# Fitting a minibinder to a Pyrobaculum iron-sulfur protein

A site built mostly from strands and loops, with charged and nonpolar side chains close together, poses a problem of balance: a partner must cover the nonpolar groups without leaving charges stranded away from water. Here the site belonged to a putative iron-sulfur protein from Pyrobaculum, and the partner was a helical minibinder of 87 residues.

Target sequence, possibly a single domain: MYRVEVLWHRCRGCPHCEEATPLFKVVETSQGPKAVVRGAKAAVVGSEELYEVLKAQNRCPSGGIVIKPLRPWIIEP

Starting binder: SNFSPEQQRRIAAAMASLDDMSEEDLKKLLKRLVENGLLSESVVDRMISRLGTREELADAILYVIAESGSEAMIDIVLDFYREIQNQ

The predicted pose of the binder on its target:
């Protein structure tokens, strides 16, 4: 599992992420157009969705999409 | 990974709430989850002993919520966050 976040201070509202995958949309906000992932600034995605998120991240010109693994080993006996 | 749009929205709200909690509040939340029978003391003890930062602790709680799909855990996170905002 992965934590995916859109950094709105870097996001310029470009269409590239929503063109790469339906996981992202560009929406109007009080700060102008901003990307969301699954309707929010952040989401949890599985391994099956990672490729789609990487496509969007690669297309983002401002580095506005960050991905962090959520590791189970931290809580394992 | 088979979360409904409603579950995805609730997980996102829980994530935002966890991100706004202090390390102290995250530890109190973990105690609340144990009191409600949703985590064992041994799991919480491992989280606290192995995790050195606020971010790591918040991420571990998020992992448990997302792995279990527990609506009860989400409810407690959201309710606890409202409590600390109203202090």
């Amino acid at each position: 599992m992965y934590r995916v976040e859109v950094l709105w201070h870097r996001c310029r509202g470009c269409p590239h992420c929503e063109e790469a995958t339906p996981l992202f949309k560009v929406v109007e906000t009080s700060q102008g157009p901003k990307a969301v992932v699954r309707g929010a600034k952040a989401a949890v995605v599985g391994s099956e969705e990672l490729y789609e998120v990487l496509k969007a991240q690669n297309r983002c010109p401002s580095g506005g999409i960050v991905i962090k693994p959520l590791r189970p080993w931290i809580i394992e006996p | 990974s088979n979360f409904s749009p409603e579950q995805q929205r609730r997980i996102a709200a829980a994530m935002a709430s966890l991100d706004d909690m202090s390390e102290e509040d995250l530890k109190k939340l973990l105690k609340r989850l144990v009191e409600n029978g949703l985590l064992s003391e041994s799991v919480v003890d491992r989280m606290i002993s192995r995790l050195g930062t606020r971010e790591e602790l918040a991420d571990a709680i998020l992992y448990v919520i997302a792995e279990s799909g527990s609506e009860a855990m989400i409810d407690i996170v959201l309710d606890f966050y409202r409590e600390i905002q109203n202090q």

All structures and binding effects described here were computed, and would need experiments to confirm them. Each variant was made from the best design so far, initially the starting binder, and compared with it.

## 1. F3Y and V43T

Neither binder F3, in the opening loop, nor V43, in helix 3, had a steady contact with the target. After F3Y and V43T, the modelled interface was plausibly as stable as before. Both new side chains remained uninvolved, which probably explained the indifference, although binder R50 gained packing against target I74. Neither substitution was kept.

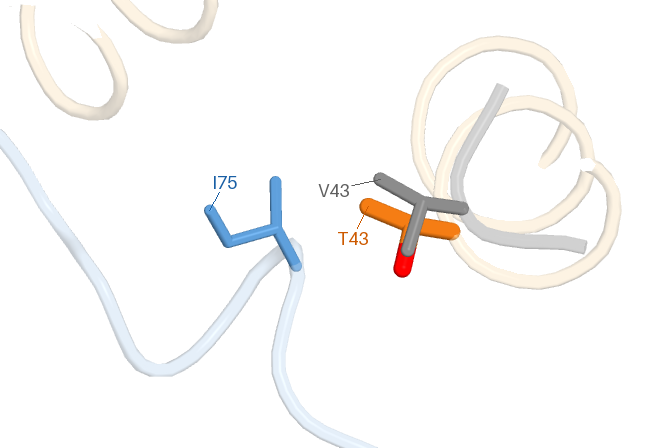
V43T near target I75, with the old side chain in gray, the new one in orange and the target in blue. The close-ups each come from a single predicted structure, whose polar contacts are dashed; the text counts only contacts that most of the models share.

## 2. R46Q and L62Y

Binder R46, in helix 3, hydrogen-bonded to the backbone of target I75 and lay against E76 and P77. Binder L62, in helix 4, touched target V44 and L70. Predicted affinity after R46Q and L62Y was greatly reduced, and the pair was dropped. No reliable bound arrangement emerged. Either glutamine's shorter reach or tyrosine's bulk could have been responsible.

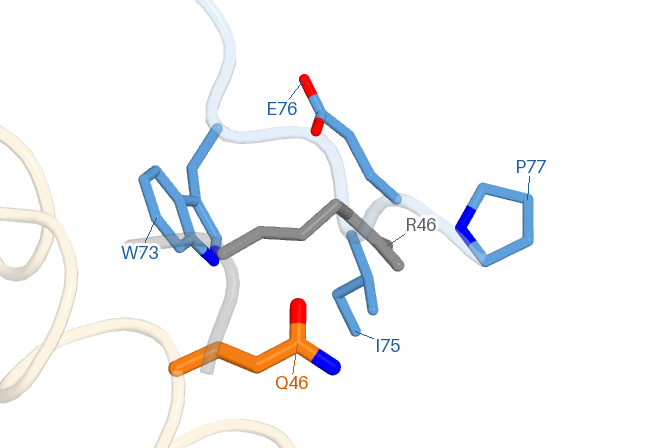
R46Q with target W73, I75, E76 and P77.

## 3. V43T

This substitution exchanged a methyl group for a hydroxyl at binder V43, which had no lasting target contact. When V43T was made alone, predicted binding stayed about level. Threonine found no partner either, and binder R50 again settled against target I74 without evident benefit. Valine was retained.

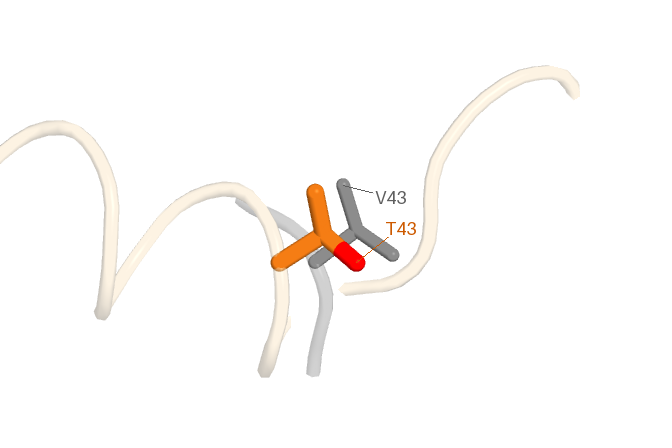
V43T, with no target residue near enough to be drawn.

## 4. A66V and E67I

In helix 4, binder A66 rested against target M1 and V44, while binder E67 only grazed M1. The modelled interface after A66V and E67I was plausibly less stable, so both were discarded. The binder could not be placed with confidence. Two adjacent beta-branched residues may have crowded the contact or weakened the helix.

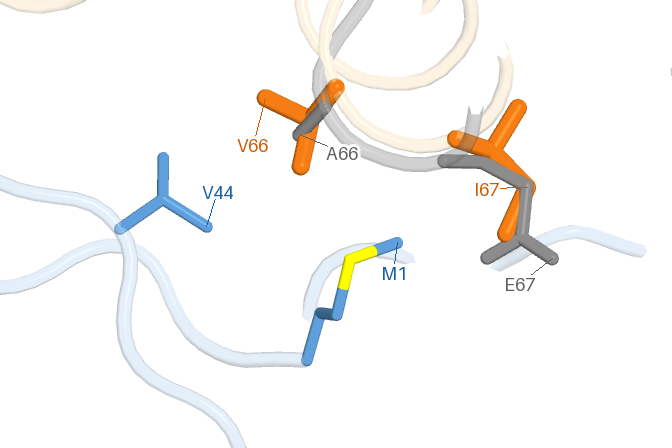
A66V and E67I with target M1 and V44.

## 5. F3Y and M15I

Binder M15, in helix 1, touched target R3, A42 and A43, whereas binder F3 had no steady partner. Predicted affinity after F3Y and M15I improved, making this the best design so far.

Y3 remained free, and I15 kept the contacts with target A42 and A43. Binder L62 now met target R3, and binder R50 leaned on target I74. A less flexible isoleucine may have suited the small alanine patch, but M15I was never tried alone, so the gain belonged to the pair.

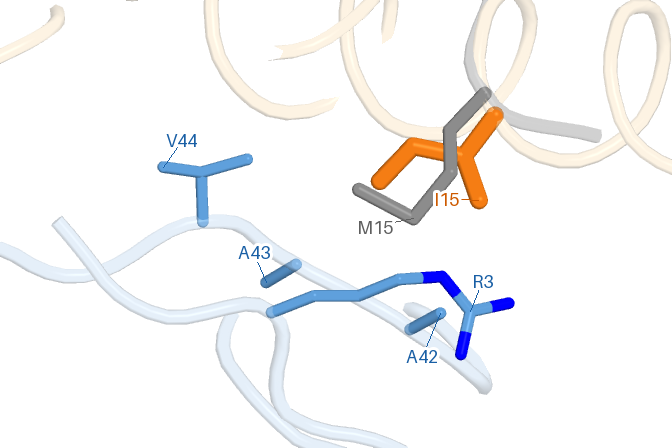
M15I with target R3, A42, A43 and V44.

## 6. D59E

Binder D59, in helix 4, formed a salt bridge with target K68 and nestled against both K68 and L70. When D59E was made, predicted binding went down, and aspartate stayed. Glutamate preserved the bridge but lost target L70, while binder R50 lost its packing on target I74. The charge was unchanged, so the extra methylene probably disturbed the fit.

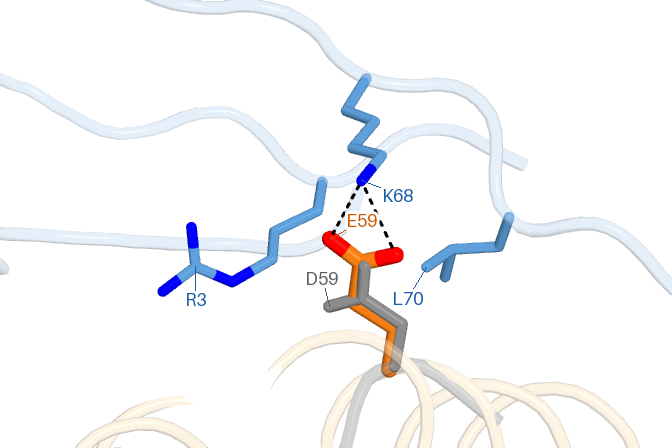
D59E with target R3, K68 and L70.

## 7. I11S and D59E

Binder I11, in helix 1, just brushed target V44, and binder D59 engaged target K68 and L70. After I11S and D59E, the interface was predicted to be far less stable, and the variant was set aside. It gave no dependable model of the complex. Because D59E alone had cost less, serine probably added harm, perhaps by removing nonpolar support around helix 1.

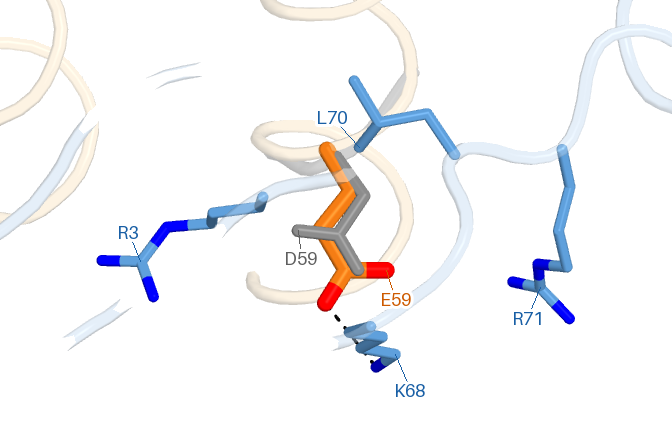
D59E with target R3, K68, L70 and R71.

## 8. N2D

Binder N2, in the opening loop, made glancing contact with target E49. Predicted affinity after N2D was essentially unchanged, and the substitution was not adopted. Aspartate held no steady contact, and binder R50 no longer pressed on target I74. A mobile chain end could presumably keep the new charge in water.

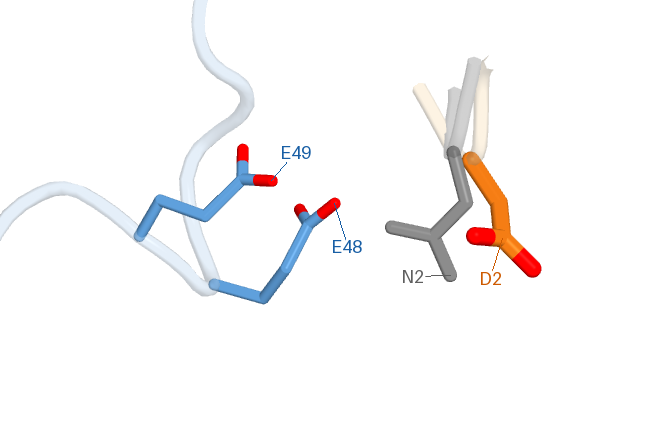
N2D with target E48 and E49.

## 9. M47L and E67W

Binder M47, in helix 3, lay against target I75, and binder E67 by now rested on target M1. With M47L and E67W, predicted binding fell sharply, so neither was carried forward. The binder's placement became too uncertain to assign contacts. A bulky indole or leucine's branched shape might have fitted poorly, but the two effects could not be separated.

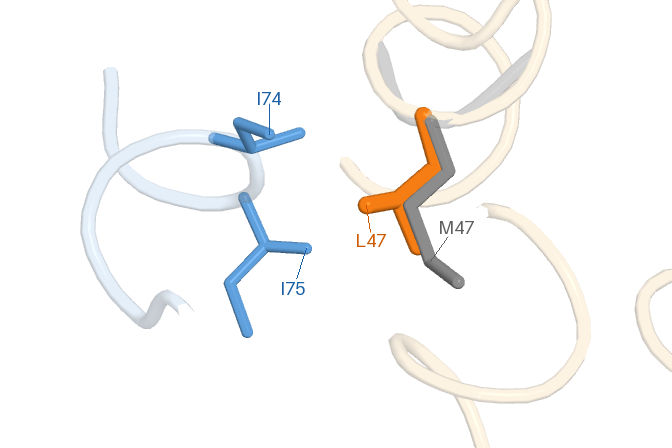
M47L with target I74 and I75, the variant superimposed on the earlier design's pose.

## 10. A66D

The methyl group of binder A66 sat against target M1 and V44. The modelled interface after A66D was plausibly much less stable, and alanine was kept. No convincing bound structure was found. A carboxylate here would probably have shed water without adequate compensation. The earlier loss with A66V and E67I was also consistent with limited room.

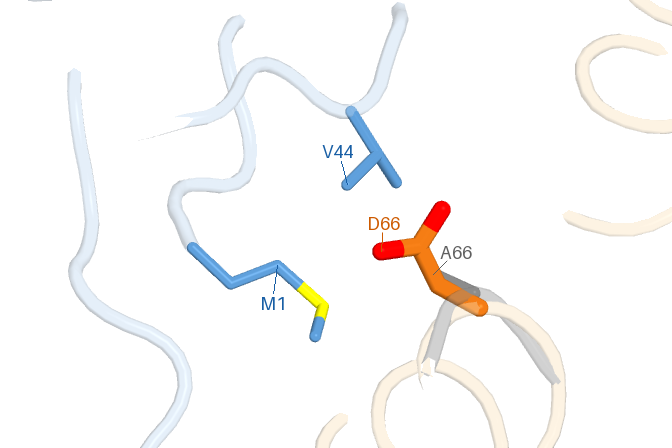
A66D with target M1 and V44.

## 11. R50E

Binder R50, in helix 3, hydrogen-bonded to the backbone of target I74 and E76 and also packed against I74. Predicted affinity after the charge reversal R50E improved greatly, and this variant became the best design so far.

E50 formed a salt bridge with target R71 and touched target W73, which also gained contacts with binder M47, L51 and A60. Binder R46 released target I75, E76 and P77. The target's terminal loop thus appeared to be held differently, with a charge pair and a well-covered tryptophan probably outweighing the lost backbone hydrogen bonds.

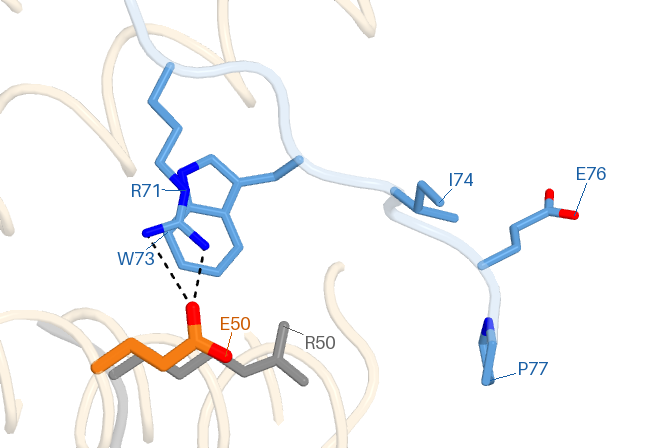
R50E with target R71, W73, I74, E76 and P77.

## 12. V43A

In the rearranged interface, binder V43 lay against target I75. When V43A was made, predicted binding went down, so valine remained. Alanine lost that contact and merely skimmed target E76, suggesting that it was too short. The threonine tolerated earlier had matched valine in size and had been tried before this position engaged the target.

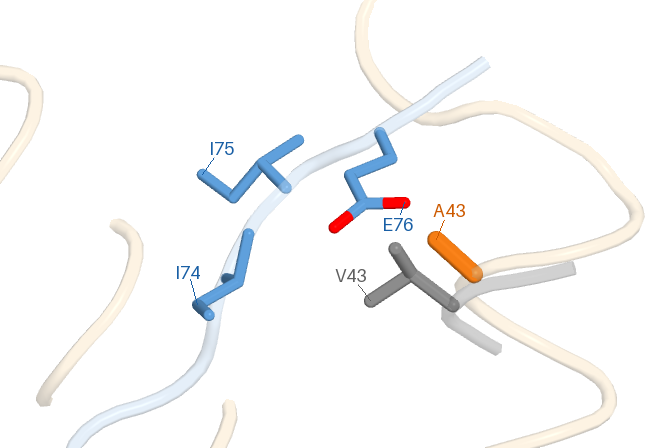
V43A with target I74, I75 and E76.

## 13. E50Q

Binder E50 paired with target R71 and touched W73. After E50Q, the modelled interface was plausibly less stable, and glutamate was retained. Glutamine still met target W73 but offered R71 a hydrogen bond in place of the salt bridge. Since the two side chains were nearly alike in shape, the comparison suggested that the charge itself mattered.

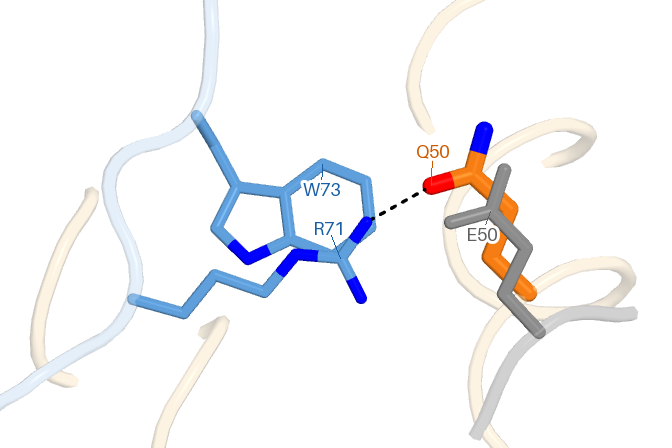
E50Q with target R71 and W73.

## 14. Q8E

Binder Q8, in helix 1, lay alongside target R38. Predicted affinity after Q8E improved, and the variant became the best design so far. Glutamate kept the packing and added a salt bridge to the same arginine. An amide already placed beside a positive charge apparently made a good site for a carboxylate of equal reach.

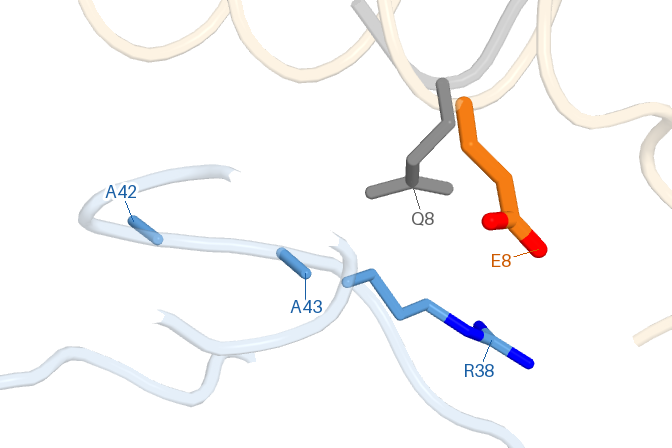
Q8E with target R38, A42 and A43.

## 15. S4T and T53S

Binder S4 and T53 both occupied loops and had no persistent target contacts. When S4T and T53S were made, predicted binding stayed roughly where it was, and the pair was not kept. Neither new residue engaged the target, so adding one methyl group and removing another probably mattered little.

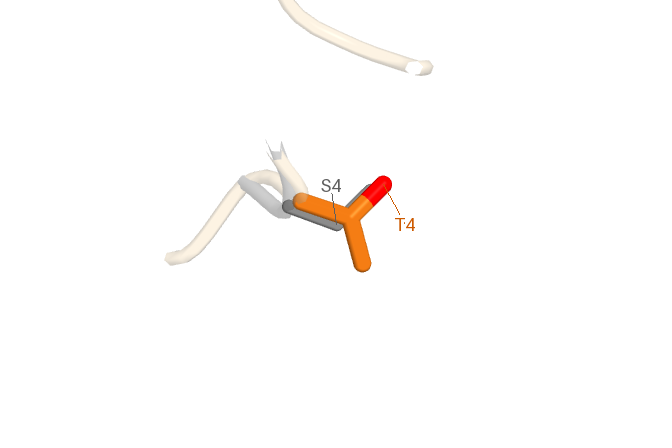
S4T, with no target residue close enough to be shown.

## 16. L51A

Binder L51, in the loop after helix 3, rested on target W73. The modelled interface after L51A was plausibly less stable, so leucine stayed. Alanine made no steady target contact. Binder R46 gained a hydrogen bond to the backbone of target I74, and binder E50 lay against target W73, but these apparently did not replace leucine's nonpolar cover.

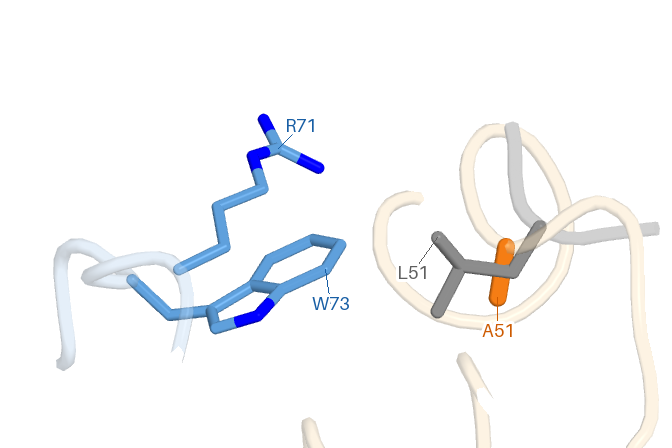
L51A with target R71 and W73.

## The resulting design and the target's preferences

The best design overall was variant 14, carrying F3Y, Q8E, M15I and R50E. It was predicted to bind far better than the starting binder, and its interface was modelled with confidence.

Final binder: SNYSPEQERRIAAAIASLDDMSEEDLKKLLKRLVENGLLSESVVDRMISELGTREELADAILYVIAESGSEAMIDIVLDFYREIQNQ

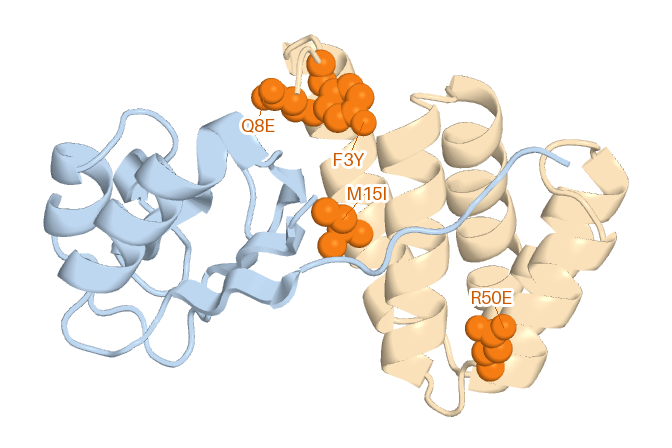
The whole final complex, with the target in pale blue, the binder in pale orange and the side chains that differ from the start as orange spheres.

The predictions favored acidic binder residues opposite the target's basic ones. Glutamate outperformed glutamine at binder position 8, facing target R38, and at position 50, facing target R71. At position 59, opposite target K68, the shorter aspartate was preferred. Binder D19 and E55 also formed salt bridges, with target R3 and K68 respectively, although neither was varied.

The predictions also favored closely fitted nonpolar contacts. Target W73 was surrounded by binder R46, M47, L51, A60 and Y63, with leucine preferred to alanine at position 51, as valine was at nearby position 43. Binder I15 covered target A42 and A43, while binder L62, Y63 and a small A66 shared the surface formed by target M1, V44 and L70.

The models argued against a positive charge at binder position 50, a carboxylate at 66 and trimmed side chains at 43 or 51. Extra bulk at 62, 66 or 67 and serine at 11 also looked unfavorable, though these were seen only in paired substitutions. Conservative changes away from the interface offered no evident gain by themselves.